Mutating a nanobody against a DUF465 domain-containing protein

The target was a small, largely helical DUF465 domain-containing protein from the Terrabacteria group, and the binder was a nanobody of 122 residues.

Target sequence: MDDSERLARFEAVLAALLAEQESVCATLEGLRAQGKTRTATYQQLTARKLALKSMLGAFEEQGLL

Starting nanobody: EVQLVESGGGLVQPGGSLRLSCAASGFTVRYSSVGWFRQAPGQEREFVALIHAATGSTDYEDSAKGRFTISRDNAKNTVYLQMNSLKPEDTGVYFCAAKRWTVSQDDPYWYWGQGTQVTVSS

The predicted pose of the binder on its target:
């Protein structure tokens, strides 16, 4: 695997994390607006949001965001 | 510093074309969802087009489909909106916006440019 392909794969992972963060945050906002904050879905997505924040924080520390 | 600078607006006759540019600095547009929104006088900002981070997949509001094309030039860190078959109802201030996030924020947020005027009139 050459450097160009390796970089493309790293970028694909970063883009997927950012896309998922956007989607999870939007879904949580919708659930909050409906008063559905005590559901298993809301709790699962809140946990996922925290994991995404941690992963994306590592990219930000390297100046990649 | 994050900046979005729109250009390319102007006065055009119905049926005409314009190409809007959104030049970004302080971040890489490839890693952000970037969109165009428009605001007619007395109206709220309306979604026009979006290009998604990385994949480059695109979404359009119904009236823009087939007439407008959003695209991205990663080397120039710039997003474009090609507007064809313009109608008077397309008149408004067109804003570029990028979905941004920093570790100090809970949620991603829209970062807005200053806007460029598009006027479609005979």
């Amino acid at each position: 695997m050459d450097d160009s392909e390796r970089l493309a794969r790293f970028e694909a992972v970063l883009a997927a994390l950012l896309a998922e963060q956007e989607s999870v945050c939007a879904t949580l906002e919708g659930l909050r607006a409906q008063g559905k904050t005590r559901t298993a879905t809301y709790q699962q997505l809140t946990a996922r949001k925290l994991a995404l924040k941690s992963m994306l924080g590592a990219f930000e520390e390297q100046g990649l965001l | 510093e994050v900046q979005l600078v729109e250009s390319g607006g102007g006065l055009v006759q119905p049926g005409g074309s314009l190409r809007l540019s959104c030049a970004a600095s302080g971040f890489t547009v490839r890693y952000s969802s970037v969109g165009w929104f428009r605001q007619a006088p007395g109206q709220e900002r309306e979604f026009v087009a979006l290009i998604h981070a990385a994949t480059g997949s695109t979404d359009y509001e119904d009236s823009a489909k087939g007439r407008f094309t959003i695209s991205r030039d990663n080397a120039k860190n710039t997003v474009y909106l090609q507007m064809n078959s313009l109608k008077p109802e397309d008149t408004g201030v067109y804003f570029c916006a990028a979905k941004r996030w920093t570790v100090s924020q809970d949620d991603p947020y829209w970062y807005w440019g200053q806007g460029t005027q598009v006027t479609v009139s005979s």

The site on the target combined acidic residues (E11, E22, E60) and basic ones (K49, K53) with uncharged surface that included L14, A15, L18, Q21, C25, L56, G57, L64 and L65. Residues are numbered sequentially along each chain, rather than by an antibody convention. All structures and outcomes described here were computed predictions, and none was tested by experiment.

In the starting model, the nanobody's R30 and Y31 in CDR1 met target E11, A54 in CDR2 lay against target A15, and CDR3 supplied most of the remaining contacts. Each mutant was made from, and compared with, the best design up to that point, called the reference.

1. As long as it included A to V at position 54, the nanobody was predicted to outbind the reference by a wide margin. In CDR2, alanine had touched only target A15, whereas valine also reached E11, so its extra methyl groups probably filled space against the helix. Elsewhere, binder Y31 gained contact with target L64 and binder T102 with target E60, while binder S33 lost its hydrogen bond to target E22. V54 was carried forward.

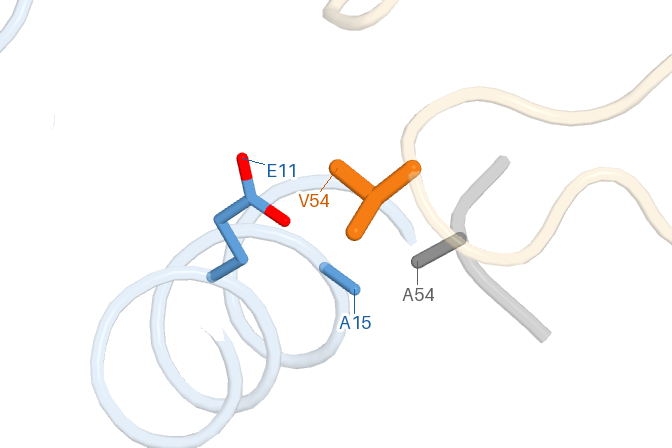
A to V at position 54 near target E11 and A15, with the old side chain gray, the new one orange and target residues blue. In every panel, a dashed line is a polar contact in that particular model; the text goes by what most predictions agree on, which may be fewer bonds.

2. Modelled in complex with the target, the mutant with R to Y at position 100 seemed a much weaker binder. This CDR3 arginine had only grazed target L65, and tyrosine grazed L65 and E60. Binder D106 even gained a salt bridge to target K53, so the contacts did not explain the loss. R100 was retained.

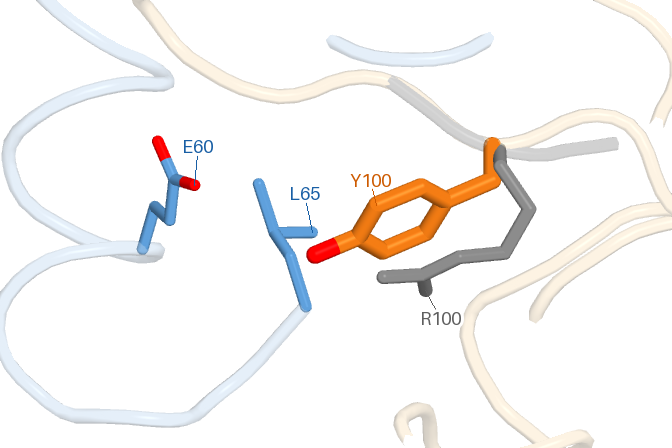
R to Y at position 100, with target E60 and L65.

3. Together, V to Y at position 103 and D to G at position 107 were predicted to be unfavorable for binding. In CDR3, tyrosine still leaned on target K53 and kept a backbone hydrogen bond to E60, but lacked valine's backbone bond to K53 and its packing against E60. Glycine gave up aspartate's salt bridge to target K49 and its contact with C25. The cost could not be assigned to either mutation, and neither was kept.

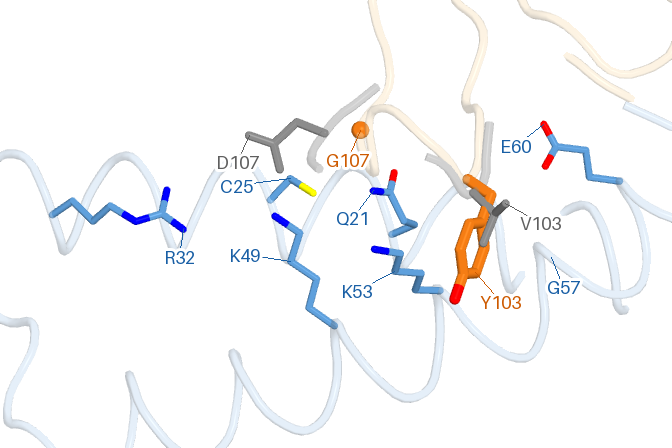
V to Y at position 103 and D to G at position 107, with target residues including C25, K49, K53 and E60.

4. Versus the reference, the mutant with D to E at position 107 was computed to bind worse. Glutamate preserved the negative charge and the contact with target C25, yet the salt bridge to K49 disappeared. Binder V103 and P108 also lost their packing against target K53 and C25, respectively. The extra methylene probably misplaced the carboxylate, and D107 stayed.

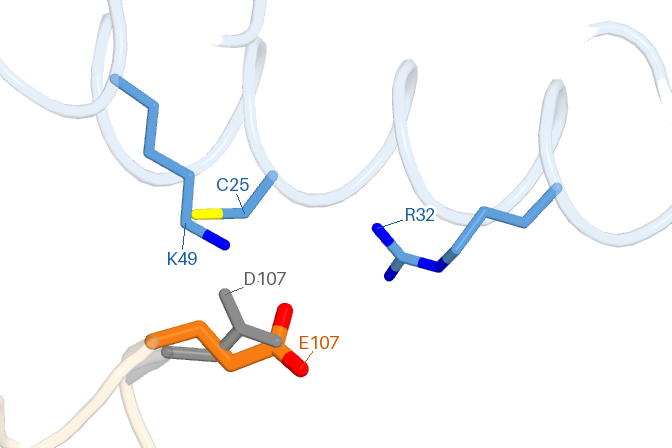
D to E at position 107, with target C25, R32 and K49.

5. The mutant with D to Y at position 107 was expected to bind less avidly than the reference. Its ring rested against target C25 and E29 but, being uncharged, could not form the salt bridge to K49. Broader contact, even with a new salt bridge from binder D106 to target K53, apparently did not compensate. The mutation was dropped.

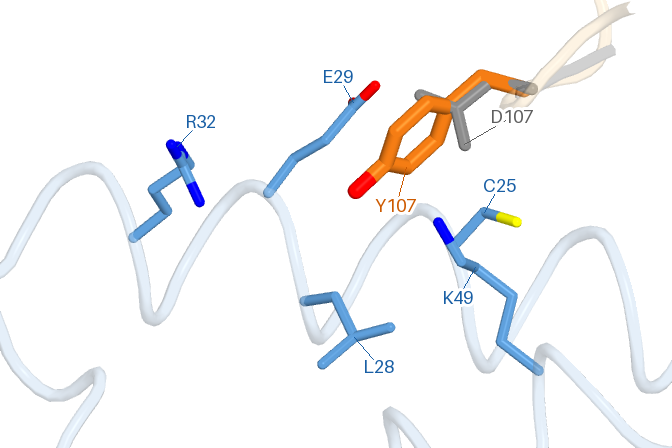
D to Y at position 107, with target residues including C25, E29 and K49.

6. With K to R at position 99 included, the nanobody was predicted to outbind the reference. Both side chains formed a salt bridge from CDR3 to target E22, but arginine also lay closely against that residue, as binder P108 now did. The broad, flat guanidinium group plausibly fitted the glutamate better than lysine's compact amine. Although binder D107 lost contact with target C25, R99 joined V54 in the reference.

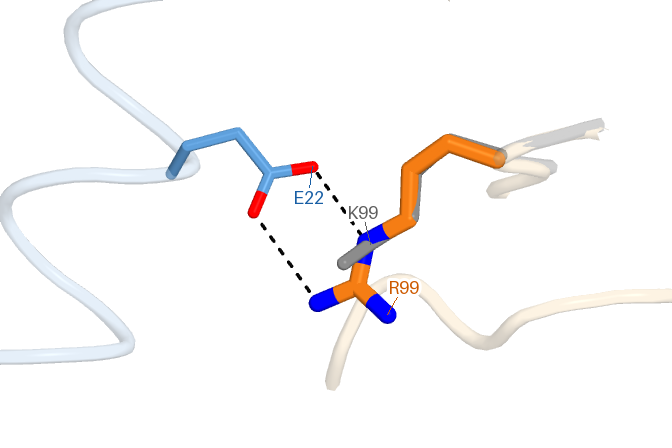
K to R at position 99, with target E22.

7. The mutant combining T to S at position 55 with T to N at position 102 appeared, in the modelled complex, to be a stronger binder. In CDR2, T55 had brushed target A15, and serine made no lasting contact. In CDR3, position 102 only skimmed target E60 before and after. These contacts neither explained the gain nor showed which mutation supplied it. Both were carried forward.

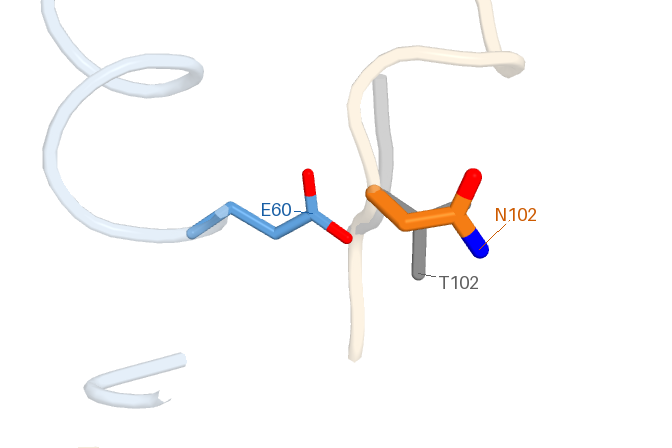
T to N at position 102, with target E60.

8. Reverting R to K at position 99 and N to T at position 102 was computed to be unfavorable for binding. Lysine scarcely reached target E22, so the salt bridge was lost, and binder P108 also parted from that glutamate. Threonine sat closer against target E60 than asparagine had. The changes around E22 offered a likely cause, although this pair alone could not establish it. The reference was unchanged.

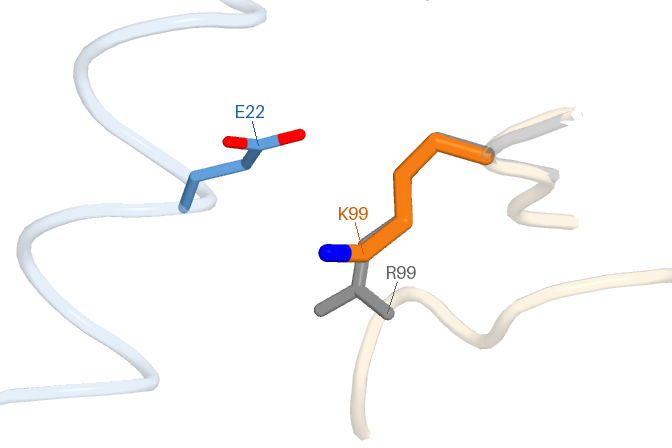
R to K at position 99, with target E22.

9. Versus the reference, the mutant with only R to K at position 99 was predicted to bind far worse. Here lysine kept both the salt bridge and close contact with target E22, but binder P108 and V103 lost their packing against target E22 and K53, respectively. Arginine therefore seemed to support the surrounding loop as well as supplying charge, and it was retained. The milder loss in mutant 8 hinted that T102 had softened the effect of lysine.

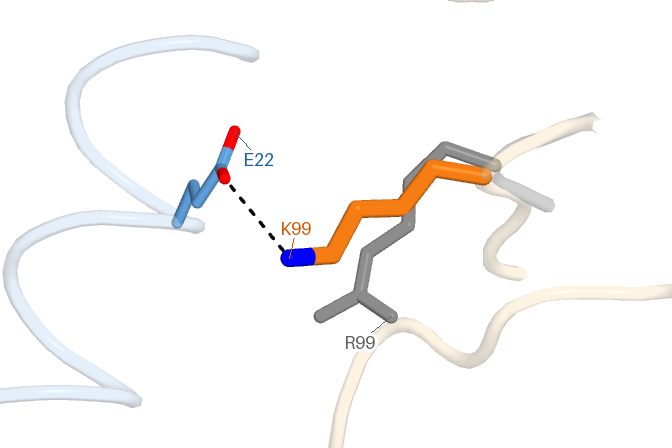
R to K at position 99, with target E22.

10. The mutant with A to G at position 53 was expected to bind far less avidly than the reference. This CDR2 alanine had made only glancing contact with target L18, and the mutant could not be placed reliably on the target, leaving no contacts to compare. Glycine may have made the loop too flexible. A53 was kept.

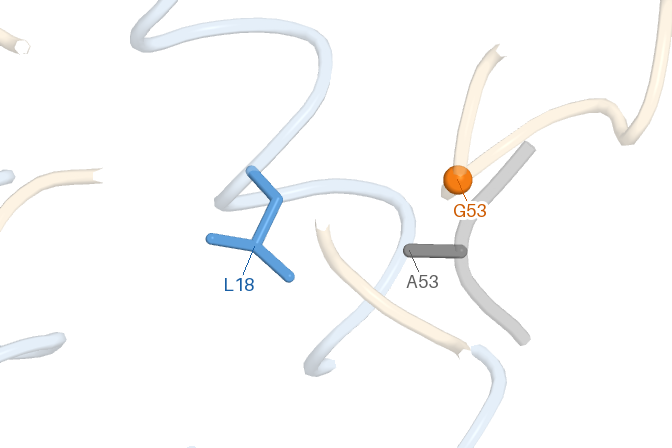
A to G at position 53, with target L18.

11. When it carried both R to K at position 99 and W to F at position 101, the nanobody was predicted to fall far short of the reference. In CDR3, tryptophan had spanned target Q21, K53, L56, G57 and L65; phenylalanine lost Q21 and picked up E60. Lysine kept only the salt bridge to target E22, and binder P108 drew away from target E22 and C25. Because lysine alone had already been very costly, this mutant said little about phenylalanine. Neither mutation was adopted.

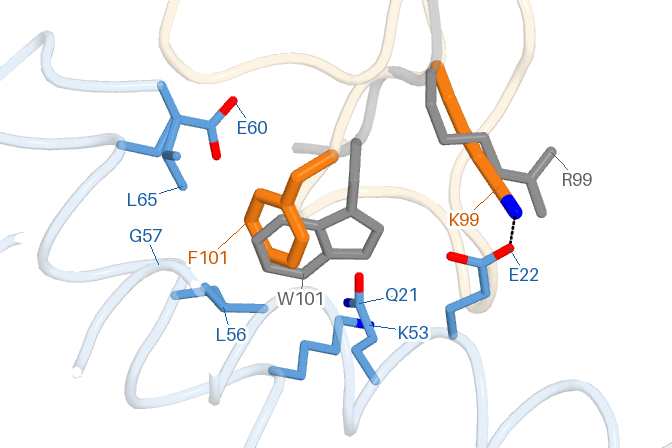
R to K at position 99 and W to F at position 101, with target residues including Q21, E22, K53, L56 and L65.

12. Modelled with the target, the mutant with D to L at position 107 seemed a much weaker binder. The salt bridge to target K49 vanished, and the nonpolar leucine lay against target E29 instead. Binder W101 moved off target L56 and onto C25 and K49, while binder V103 lost its hold on target K53. The mutation apparently disturbed the seating of CDR3, and it was discarded.

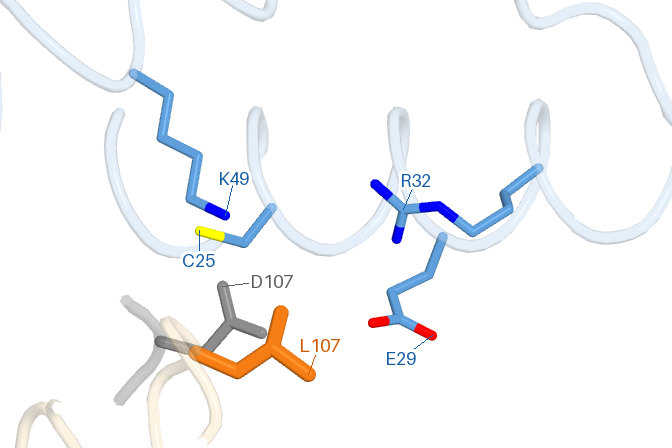
D to L at position 107, with target C25, E29, R32 and K49.

13. On its own, W to F at position 101 was predicted to be unfavorable for binding. Phenylalanine still met target Q21, K53 and L56, but no longer covered G57 and L65. New hydrogen bonds, from binder R100 to target L65 and binder Q105 to target K53, did not offset the change. The larger indole ring probably spanned this surface better, and W101 remained.

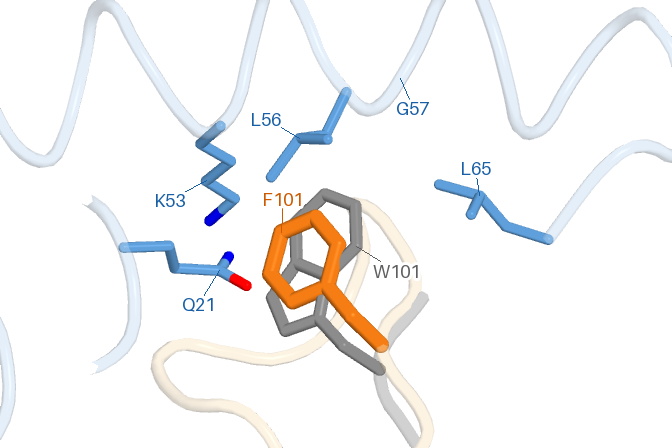
W to F at position 101, with target Q21, K53, L56, G57 and L65.

14. Versus the reference, the mutant with N to S at position 102 was computed to bind about equally well. Both small polar side chains made only faint contact with target E60, consistent with a position at the margin of the interface. The reference kept N102.

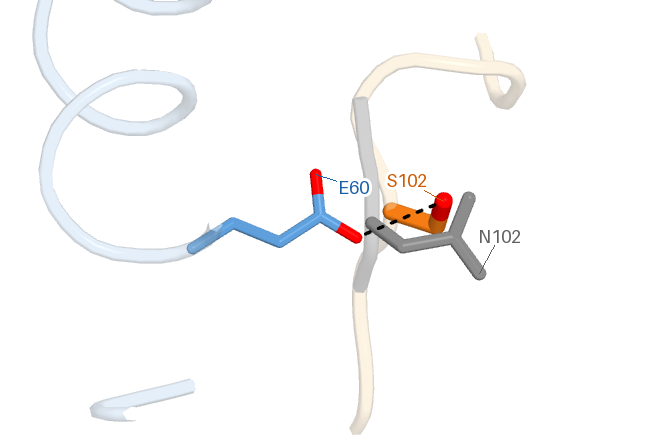
N to S at position 102, with target E60.

15. The mutant with P to H at position 108 was expected to bind much less avidly than the reference. This CDR3 proline had nestled against target Q21, E22 and C25, whereas histidine yielded no trustworthy arrangement of the complex. Losing proline's compact shape or its restraint on the backbone might have been responsible. P108 was retained.

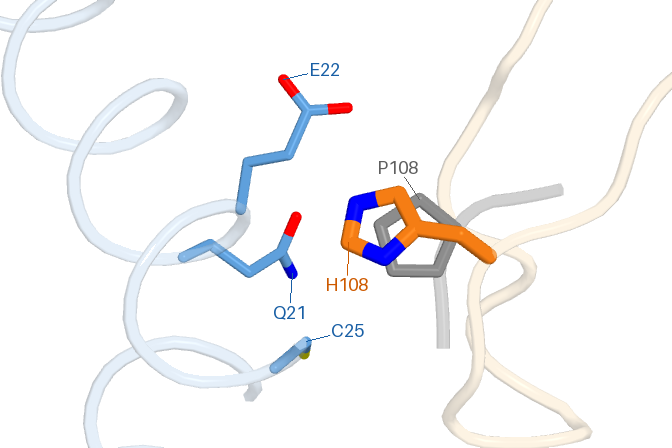
P to H at position 108, with target Q21, E22 and C25.

16. With A to P at position 53 included, the nanobody was predicted to track the reference closely. Proline made fuller contact with target L18, and binder R100 gained a hydrogen bond to the backbone of target L65, without clear benefit. Set beside the glycine mutant, this suggested that backbone restraint mattered more here than added contact. A53 stayed.

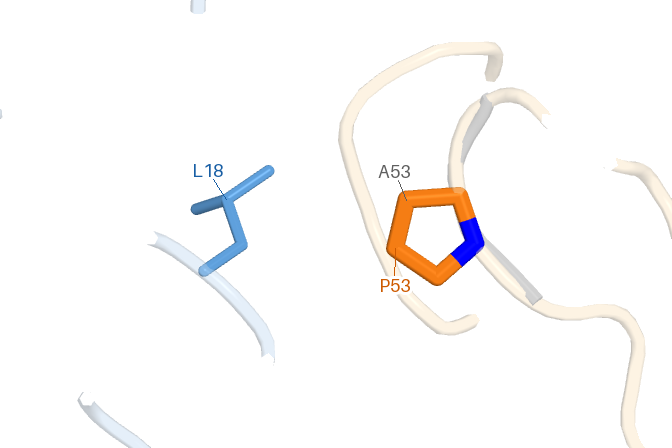
A to P at position 53, with target L18.

17. In the modelled complex, the mutant with R to H at position 99 looked a far weaker binder. Histidine still touched target E22 but formed no salt bridge, as might be expected of a shorter, mostly neutral side chain. As with lysine, binder P108 lost contact with that glutamate. R99 was kept.

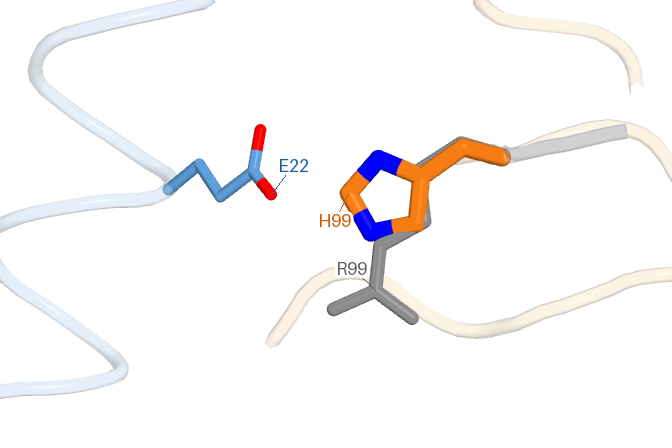
R to H at position 99, with target E22.

18. P to N at position 108 was predicted to be strongly unfavorable for binding. Asparagine replaced proline's close fit against target Q21, E22 and C25 with a hydrogen bond to Q21. Among other shifts, binder V103 lost its contacts with target K53, and binder Y31 parted from target L64. As with histidine, a more flexible polar residue seemed a poor substitute for the rigid ring, and the mutation was not kept.

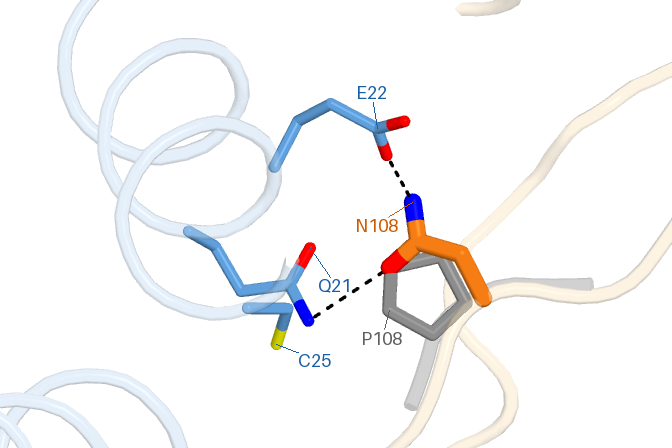
P to N at position 108, with target Q21, E22 and C25.

The best design overall was mutant 7, which carried A to V at position 54, T to S at position 55, K to R at position 99 and T to N at position 102. It was predicted to bind far better than the starting nanobody, although its interface was modelled with only moderate confidence.

Final nanobody: EVQLVESGGGLVQPGGSLRLSCAASGFTVRYSSVGWFRQAPGQEREFVALIHAVSGSTDYEDSAKGRFTISRDNAKNTVYLQMNSLKPEDTGVYFCAARRWNVSQDDPYWYWGQGTQVTVSS

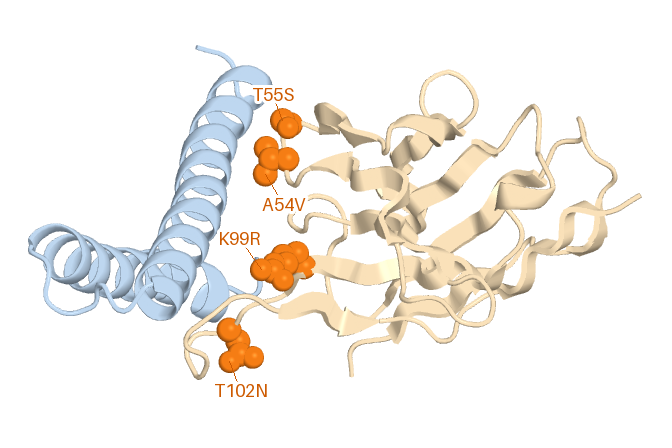
The final complex, with the target pale blue, the binder pale orange and side chains that differ from the start as orange spheres.

For this target, the predictions favored an interface carried mainly by CDR3: arginine at 99 against target E22, tryptophan at 101 across target Q21, K53, L56, G57 and L65, a short acidic aspartate at 107 paired with target K49, and proline at 108 against target Q21, E22 and C25. In CDR2, they favored valine over alanine at 54, beside target E11 and A15. Binder R30 and Y31 engaged target E11, and binder V103 met target K53 and E60, but none was varied alone. Binder S55 and N102 were favored as a pair, and serine at 102 and proline at 53 were tolerated. The models argued against glycine at 53, tyrosine at 100 and every replacement tried at 99, 101, 107 and 108, even conservative ones, suggesting that this site was sensitive to side-chain length and shape as well as charge.